The target was a Tir chaperone family protein from Desulfovibrionaceae, possibly a single domain of it. Its binding site comprised the edge of a β-sheet, a neighbouring patch of leucines and a sheet face bordered by charged residues.

Target sequence: MQDAFGSLMRGVGERLLQGELSIDNGVSVVIGIDDMLVSAYHLEGPDQVLLYTEVAPLPAEGRQALYAALLEGQTFFRDTAGATLSVNAEAGSVLLQMVLPLRLLDVEVMLRILENFVQVGRHWRAVCSRLAGQQQDSGTGAASGDEAAPPLPPGAMLRV

Starting minibinder, 64 residues: MKKINILLYLSPSEELKKRIIEVIEEVAKEHGAEANVKISPGAPIEDPEAFLKRIRRHLNSLLA

Structure prediction before any mutation:
Amino acid sequence: MQDAFGSLMRGVGERLLQGELSIDNGVSVVIGIDDMLVSAYHLEGPDQVLLYTEVAPLPAEGRQALYAALLEGQTFFRDTAGATLSVNAEAGSVLLQMVLPLRLLDVEVMLRILENFVQVGRHWRAVCSRLAGQQQDSGTGAASGDEAAPPLPPGAMLRV
Amino acid sequence: MKKINILLYLSPSEELKKRIIEVIEEVAKEHGAEANVKISPGAPIEDPEAFLKRIRRHLNSLLA
Repeated sequence: MQDAFGSLMRGVGERLLQGELSIDNGVSVVIGIDDMLVSAYHLEGPDQVLLYTEVAPLPAEGRQALYAALLEGQTFFRDTAGATLSVNAEAGSVLLQMVLPLRLLDVEVMLRILENFVQVGRHWRAVCSRLAGQQQDSGTGAASGDEAAPPLPPGAMLRV
Repeated sequence: MKKINILLYLSPSEELKKRIIEVIEEVAKEHGAEANVKISPGAPIEDPEAFLKRIRRHLNSLLA
């Protein structure tokens, strides 16, 4: 398959894996970087690429605090660098997602976007883990204010 | 039928590698999909059991 999405993702994969890669017969590619799994899915109609990753499993309890953090964190995309946080209740997952026009992507741009996307995902995994720990014990809440999350990558990651 | 290309930049043990492929094939079959898996050297995996669960959840989300 030699369509534009396949060519893009083959180039990305070859750069990450530093070797020959065969990508064929699919509309999705899952890339594992460290312990982060990132899917790239081709939305053929609008000719867009959907990136998504699971940030954390969805906990059975404490969802109100989690949902508040997710909603607050994506206000004006300040803590998501342009991505969206959501919940997939069927899969039991907290997700990070973003959509990109395929015609604006090349291998170099996609590599940079993927690197940033993974960093944001790791940040939110740490946030979710901290919230889960606070539900079982309140030890990390001793500071008078909320403990600041690690700095995020610069906020304006995409040009429109 | 959906086809999925799965590219893992990881250095799992041989036993974990078999488990990863097994989980991917199981989930793909459950959704009537085909998976093409390639694993190339990369970072070590710190928590194999958590990683296997993450793969299952991720693919279930992707293929649902």

The binder's first strand paired with the target backbone at S28, V30 and G32, while its second helix lay across target L37 and Y52. All structures and outcomes here were computed, and none was measured in the laboratory. Each round began from the best design so far and was compared with it; replacements were carried forward only where stated.

## Round 1

With I4A, I6R, L7R and L10F, predicted binding was far weaker. Binder I6 had rested on target V30, and binder L7 on target L21 and V29. Arginine probably suited these nonpolar surfaces poorly, but the variant could not be placed reliably, so its contacts were unknown.

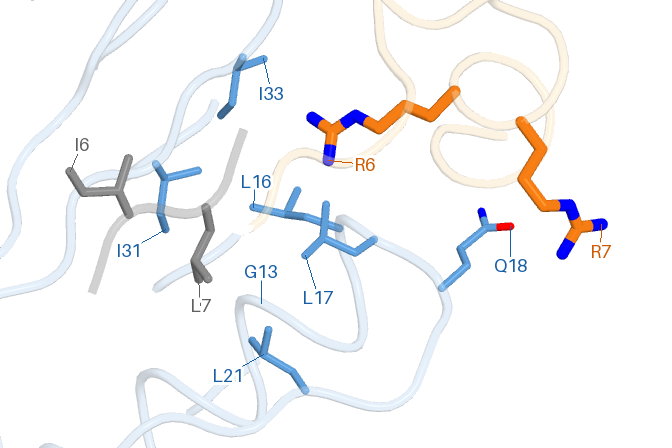
L7R and I6R are overlaid on the earlier pose, with old side chains gray, new ones orange and target residues, including L17, L21 and I31, blue. These views use one predicted model apiece and draw its polar contacts as dashes; some don't hold up in repeat predictions, and the text doesn't count them.

## Round 2

The pair L7S and I55Y was predicted to impair binding severely. No dependable complex emerged. Serine may have been too small and polar to cover target L21 and V29, while tyrosine may have crowded target L37, where binder I55 had fitted.

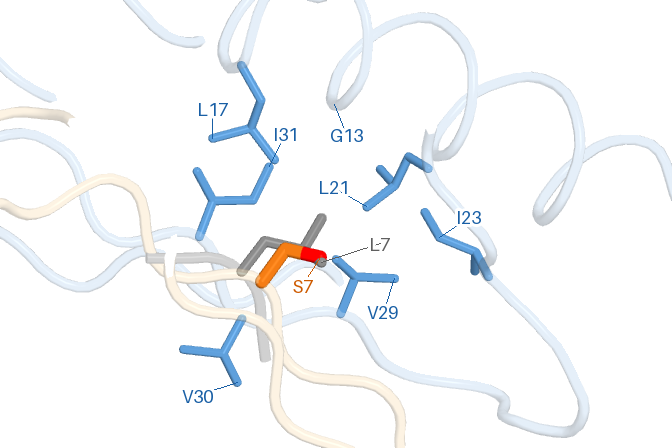
L7S is superimposed on the earlier pose near target L21, V29 and I31.

## Round 3

A variant carrying I4F, L7E and R57K greatly underperformed in silico. Its position on the target was uncertain, as was the fate of the salt bridge from binder R57 to target E54. Glutamate at binder position 7 was a plausible liability, since burying a charge among hydrocarbons is costly.

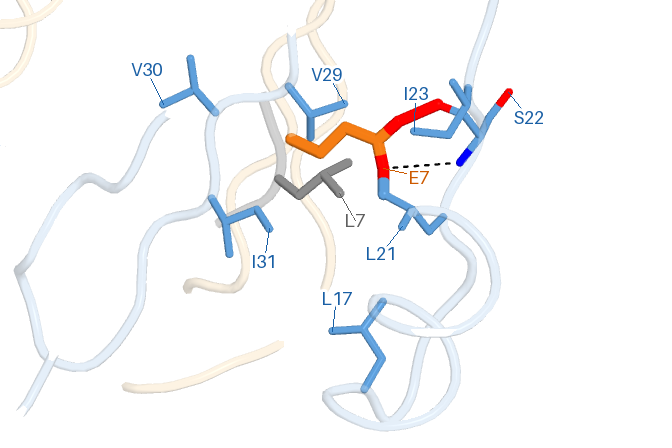
L7E appears among target L17, L21, I23 and V29.

## Round 4

Together, N5T, R54N and H58F were predicted to impair binding. Binder N5 had touched target I23 and V29, binder R54 had hydrogen-bonded to the backbone of target D35, and binder H58 to target S39 and Y52. With all three altered and no trustworthy pose, the cause remained unresolved.

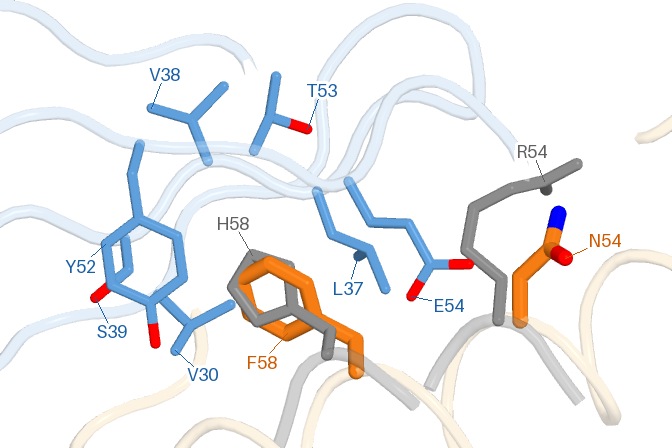
H58F and R54N are shown with target L37, S39 and Y52.

## Round 5

After K3R and Y9I, the binder was predicted to bind more tightly, and both replacements were kept. Binder position 3 still only grazed the target. Binder I9 preserved the tyrosine's backbone bond to target G32 and contact with L17, and also reached L16. A compact aliphatic group may have nested better between these leucines, though its effect was not isolated.

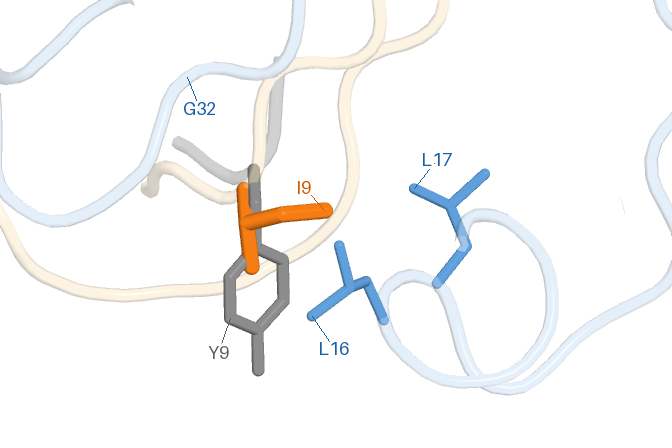
Y9I is seen beside target L16, L17 and G32.

## Round 6

Introducing L7I and N36R left predicted binding essentially unchanged, and neither was retained. Binder I7 kept the leucine's contacts and added target L17, while binder R36, on the second strand, formed a salt bridge with target D24. These extra contacts brought no evident advantage.

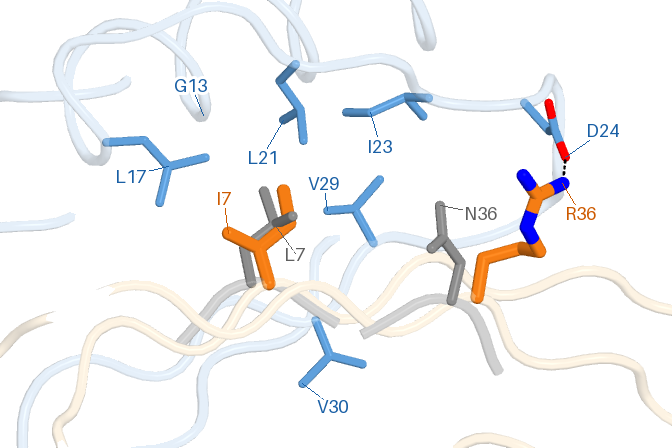
L7I and N36R are drawn with target L17, L21, D24 and V29.

## Round 7

The combination of L7V, R57L and H58L made predicted binding much weaker. Binder V7 stayed paired with the sheet but touched target L17 instead of V29. On the helix, the leucines gave up the salt bridge to target E54 and hydrogen bonds to target S39 and Y52. Their nonpolar bulk apparently offered too little in exchange.

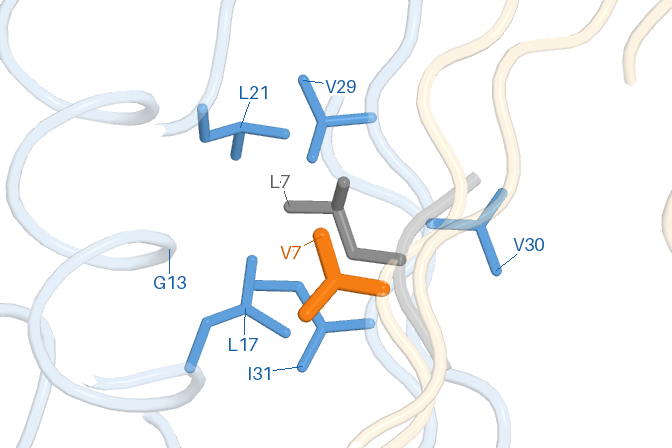
L7V is shown near target L17, L21 and V29.

## Round 8

With N5S, I9Y and L10G, the design underperformed in silico by a wide margin. Binder S5 maintained strand pairing but lost the asparagine's packing against target I23 and V29 and its bond to the D24 backbone. Restoring binder Y9 forfeited target L16. Binder position 10 had no lasting contact either way, although glycine could have loosened the strand.

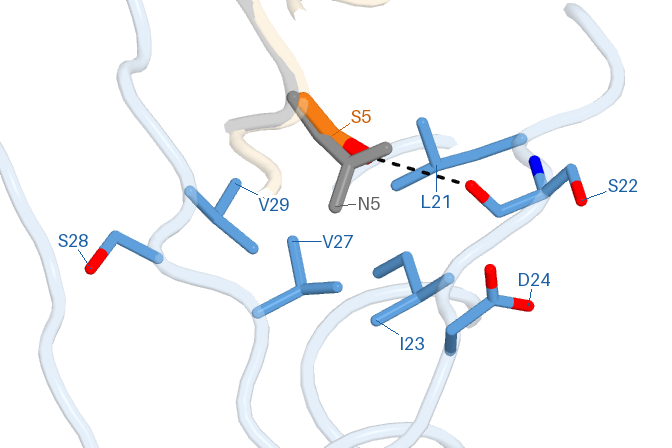
N5S appears with target I23, D24, S28 and V29.

## Round 9

The replacements R3A, L10M, R54S and R57E were predicted to impair binding greatly. Binder S54 lost the arginine's hydrogen bond to the backbone of target D35. Binder E57 set a negative charge beside target E54, probably turning attraction into repulsion. A new contact between binder M10 and target G32 did not compensate.

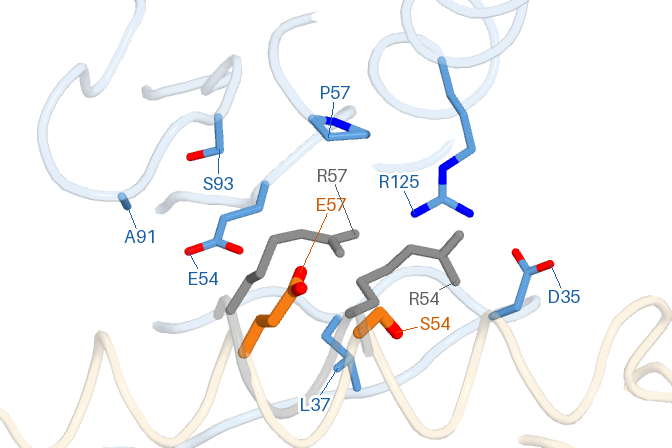
R57E and R54S are pictured with target D35, E54 and R125.

## Round 10

A design bearing I55V and L62V outperformed the best design so far in silico and took its place. Binder V55 still met target L37, whereas binder V62 lost the leucine's contacts with target Y52. Elsewhere, binder I4 reached target V30, binder R54 gained a salt bridge to target D35, and binder R57 bonded to the backbone of target G92. The smaller side chains may have let the helix settle differently.

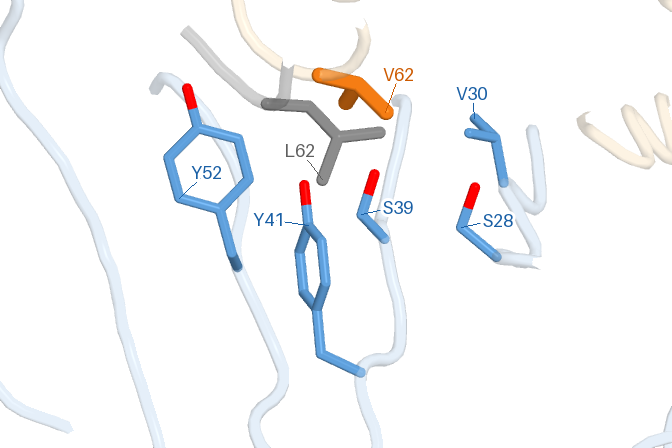
L62V is displayed with target S28, S39, Y41 and Y52.

## Round 11

Following I9L and F51V, predicted binding was far weaker. Binder L9 held on to target L16 and I33 but lost L17, suggesting that branching mattered even at equal size. Binder V51 no longer reached target D35, against which the phenylalanine had lain. Either loss could have contributed.

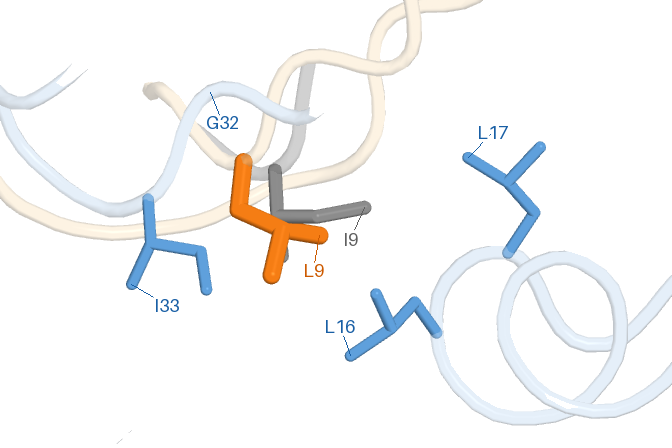
I9L is shown alongside target L16, L17 and I33.

## Round 12

The variant with R3L, K38G, R54E and L59S was predicted to bind much more weakly. Salt bridges from binder R3 to target D24 and from binder R54 to target D35 disappeared, as did the packing of binder K38 across target L17 and L21. Binder E54 paired with target R125, but this favorable charge match did not rescue the combination.

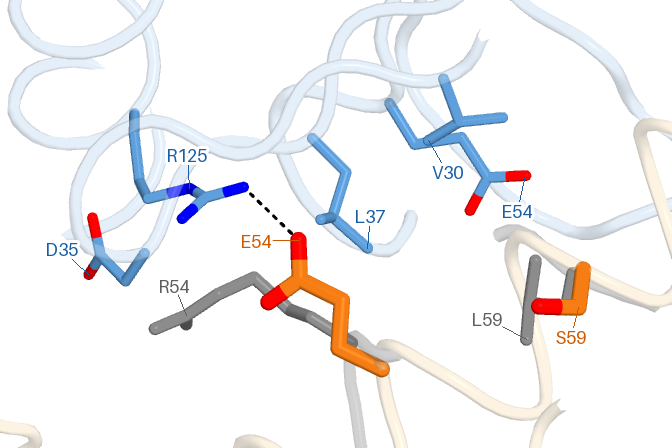
R54E and L59S appear with target V30, D35, L37 and R125.

## Round 13

Combining K18R, H58F and S61L was predicted to improve binding, and all three were carried forward. Binder F58 gave up the histidine's hydrogen bond to target S39 but covered more of the sheet, spanning target V30, L37, V38, S39, Y52 and T53. Binder L61 only brushed target Y52, to which serine had hydrogen-bonded, and binder R18 made no sustained contact. Broader aromatic packing was the likeliest explanation; the setback in round 4 may have reflected the replacements accompanying H58F there.

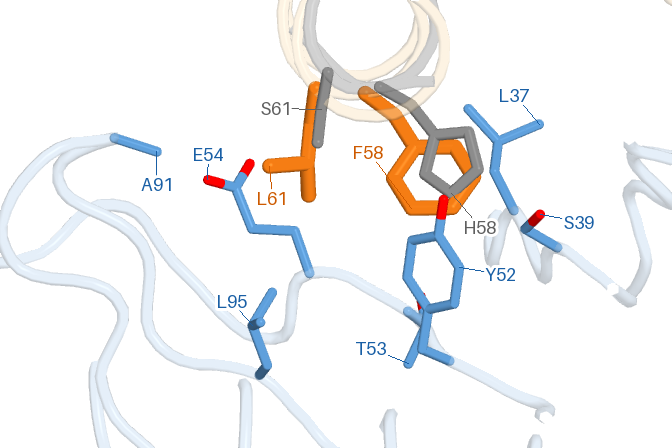
H58F and S61L are drawn with target L37, S39, Y52 and L95.

## Round 14

With F51W and L61A, the binder underperformed badly in silico. Binder W51 kept contact with target D35 but lost L37, and binder A61 gave up glancing contacts with target N88, A91 and L95. These modest changes did not readily explain so large a decline.

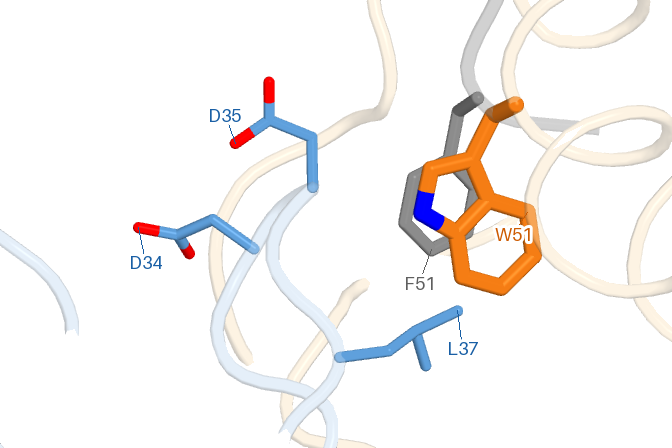
F51W is seen with target D34, D35 and L37.

## Round 15

Predicted binding after A43Y and R57N was weaker. Binder Y43, in a loop, came to rest against target D34. The shorter, neutral binder N57, however, lost the salt bridge to target E54, the packing on P57 and the bond to the G92 backbone, which probably outweighed that gain.

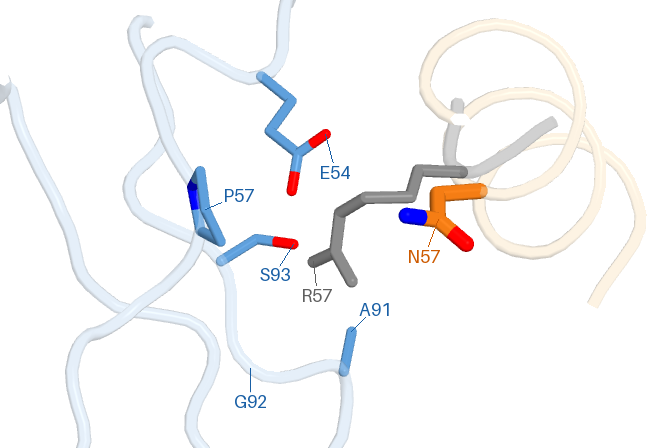
R57N is shown near target E54, P57 and G92.

## Round 16

The set L7I, N36K, P44E and F51Y gave stronger predicted binding and was retained. Binder I7 exchanged target V29 and I31 for L17, and binder K36 hydrogen-bonded to the backbone of target S22. Binder Y51 stayed on target D35 but left L37. Binder E44 made no persistent contact, yet its neighbours A43 and I45 engaged target D34 and D35, perhaps because removing proline freed the loop. No single replacement could be credited.

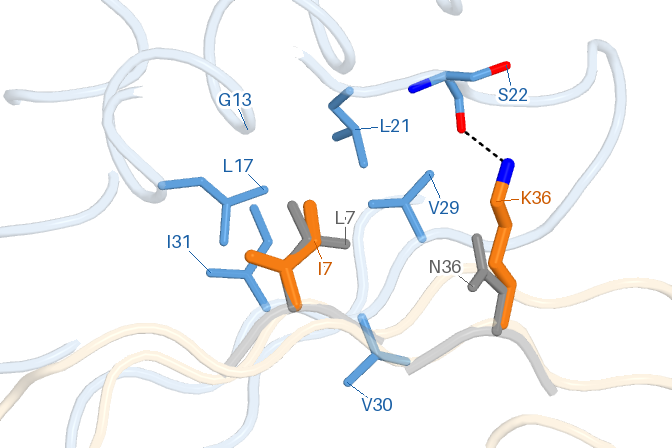
L7I and N36K appear beside target L17, L21 and S22.

## Round 17

Adding I7Y, L8F, K36E and L61D was predicted to impair binding sharply. Binder Y7 additionally touched target I23 and V29, while binder F8 remained peripheral. Binder E36 lost the bond to target S22, and binder D61 traded packing on target Y52 for a hydrogen bond to N88. Binder K38 also left target L17, possibly displaced by the bulky tyrosine.

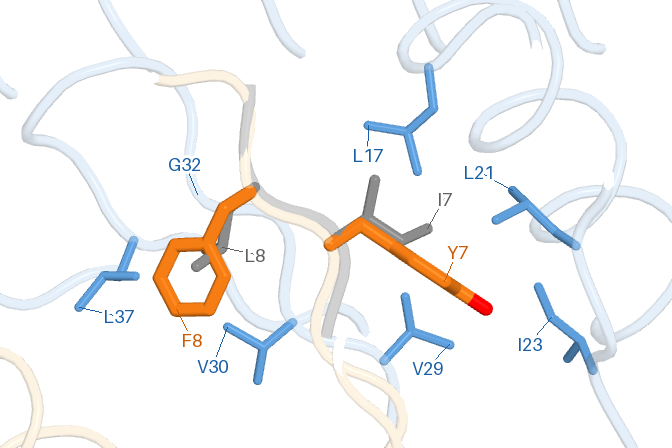
I7Y and L8F are pictured with target L17, L21, V29 and L37.

## The resulting design

The design from round 16 was the best overall. It had a confidently modelled interface and was predicted to bind far more tightly than the starting minibinder.

Final sequence: MKRINIILILSPSEELKRRIIEVIEEVAKEHGAEAKVKISPGAEIEDPEAYLKRVRRFLNLVLA

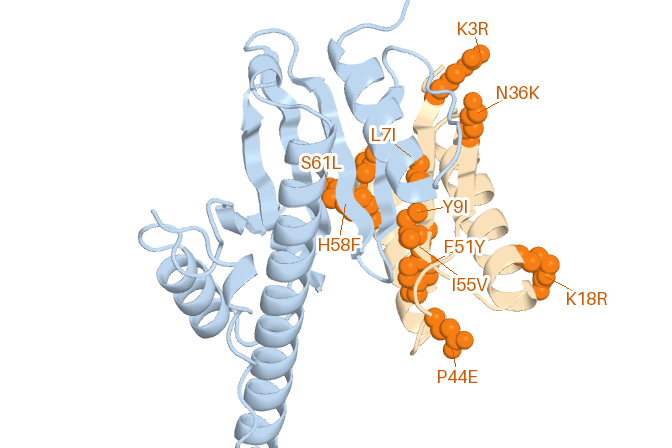
The final complex shows the target in pale blue and the binder in pale orange, with side chains that differ from the start as orange spheres.

## What the target asked of a binder

The predictions favored a strand paired along target S28 to D34, with isoleucines at binder positions 7 and 9 covering target L16, L17 and L21. Leucine also served at binder position 7, and asparagine was preferred at 5. Binder R3, K36 and K38 flanked this strand, and binder A43 and I45 met target D34 and D35.

On the binder's helix, they favored phenylalanine at 58 over the sheet face, valines at 55 and 62, leucine at 61, and phenylalanine or tyrosine at 51. Arginines belonged at binder positions 54 and 57, near target D35 and E54 respectively; every variant that replaced either underperformed in silico.

Because replacements came in groups, these preferences remained inferences. The choices to avoid in the binder, as far as the predictions went, were charged, small or aromatic residues at 7, leucine or tyrosine at 9, valine or tryptophan at 51, and acidic residues at 54, 57 or 61.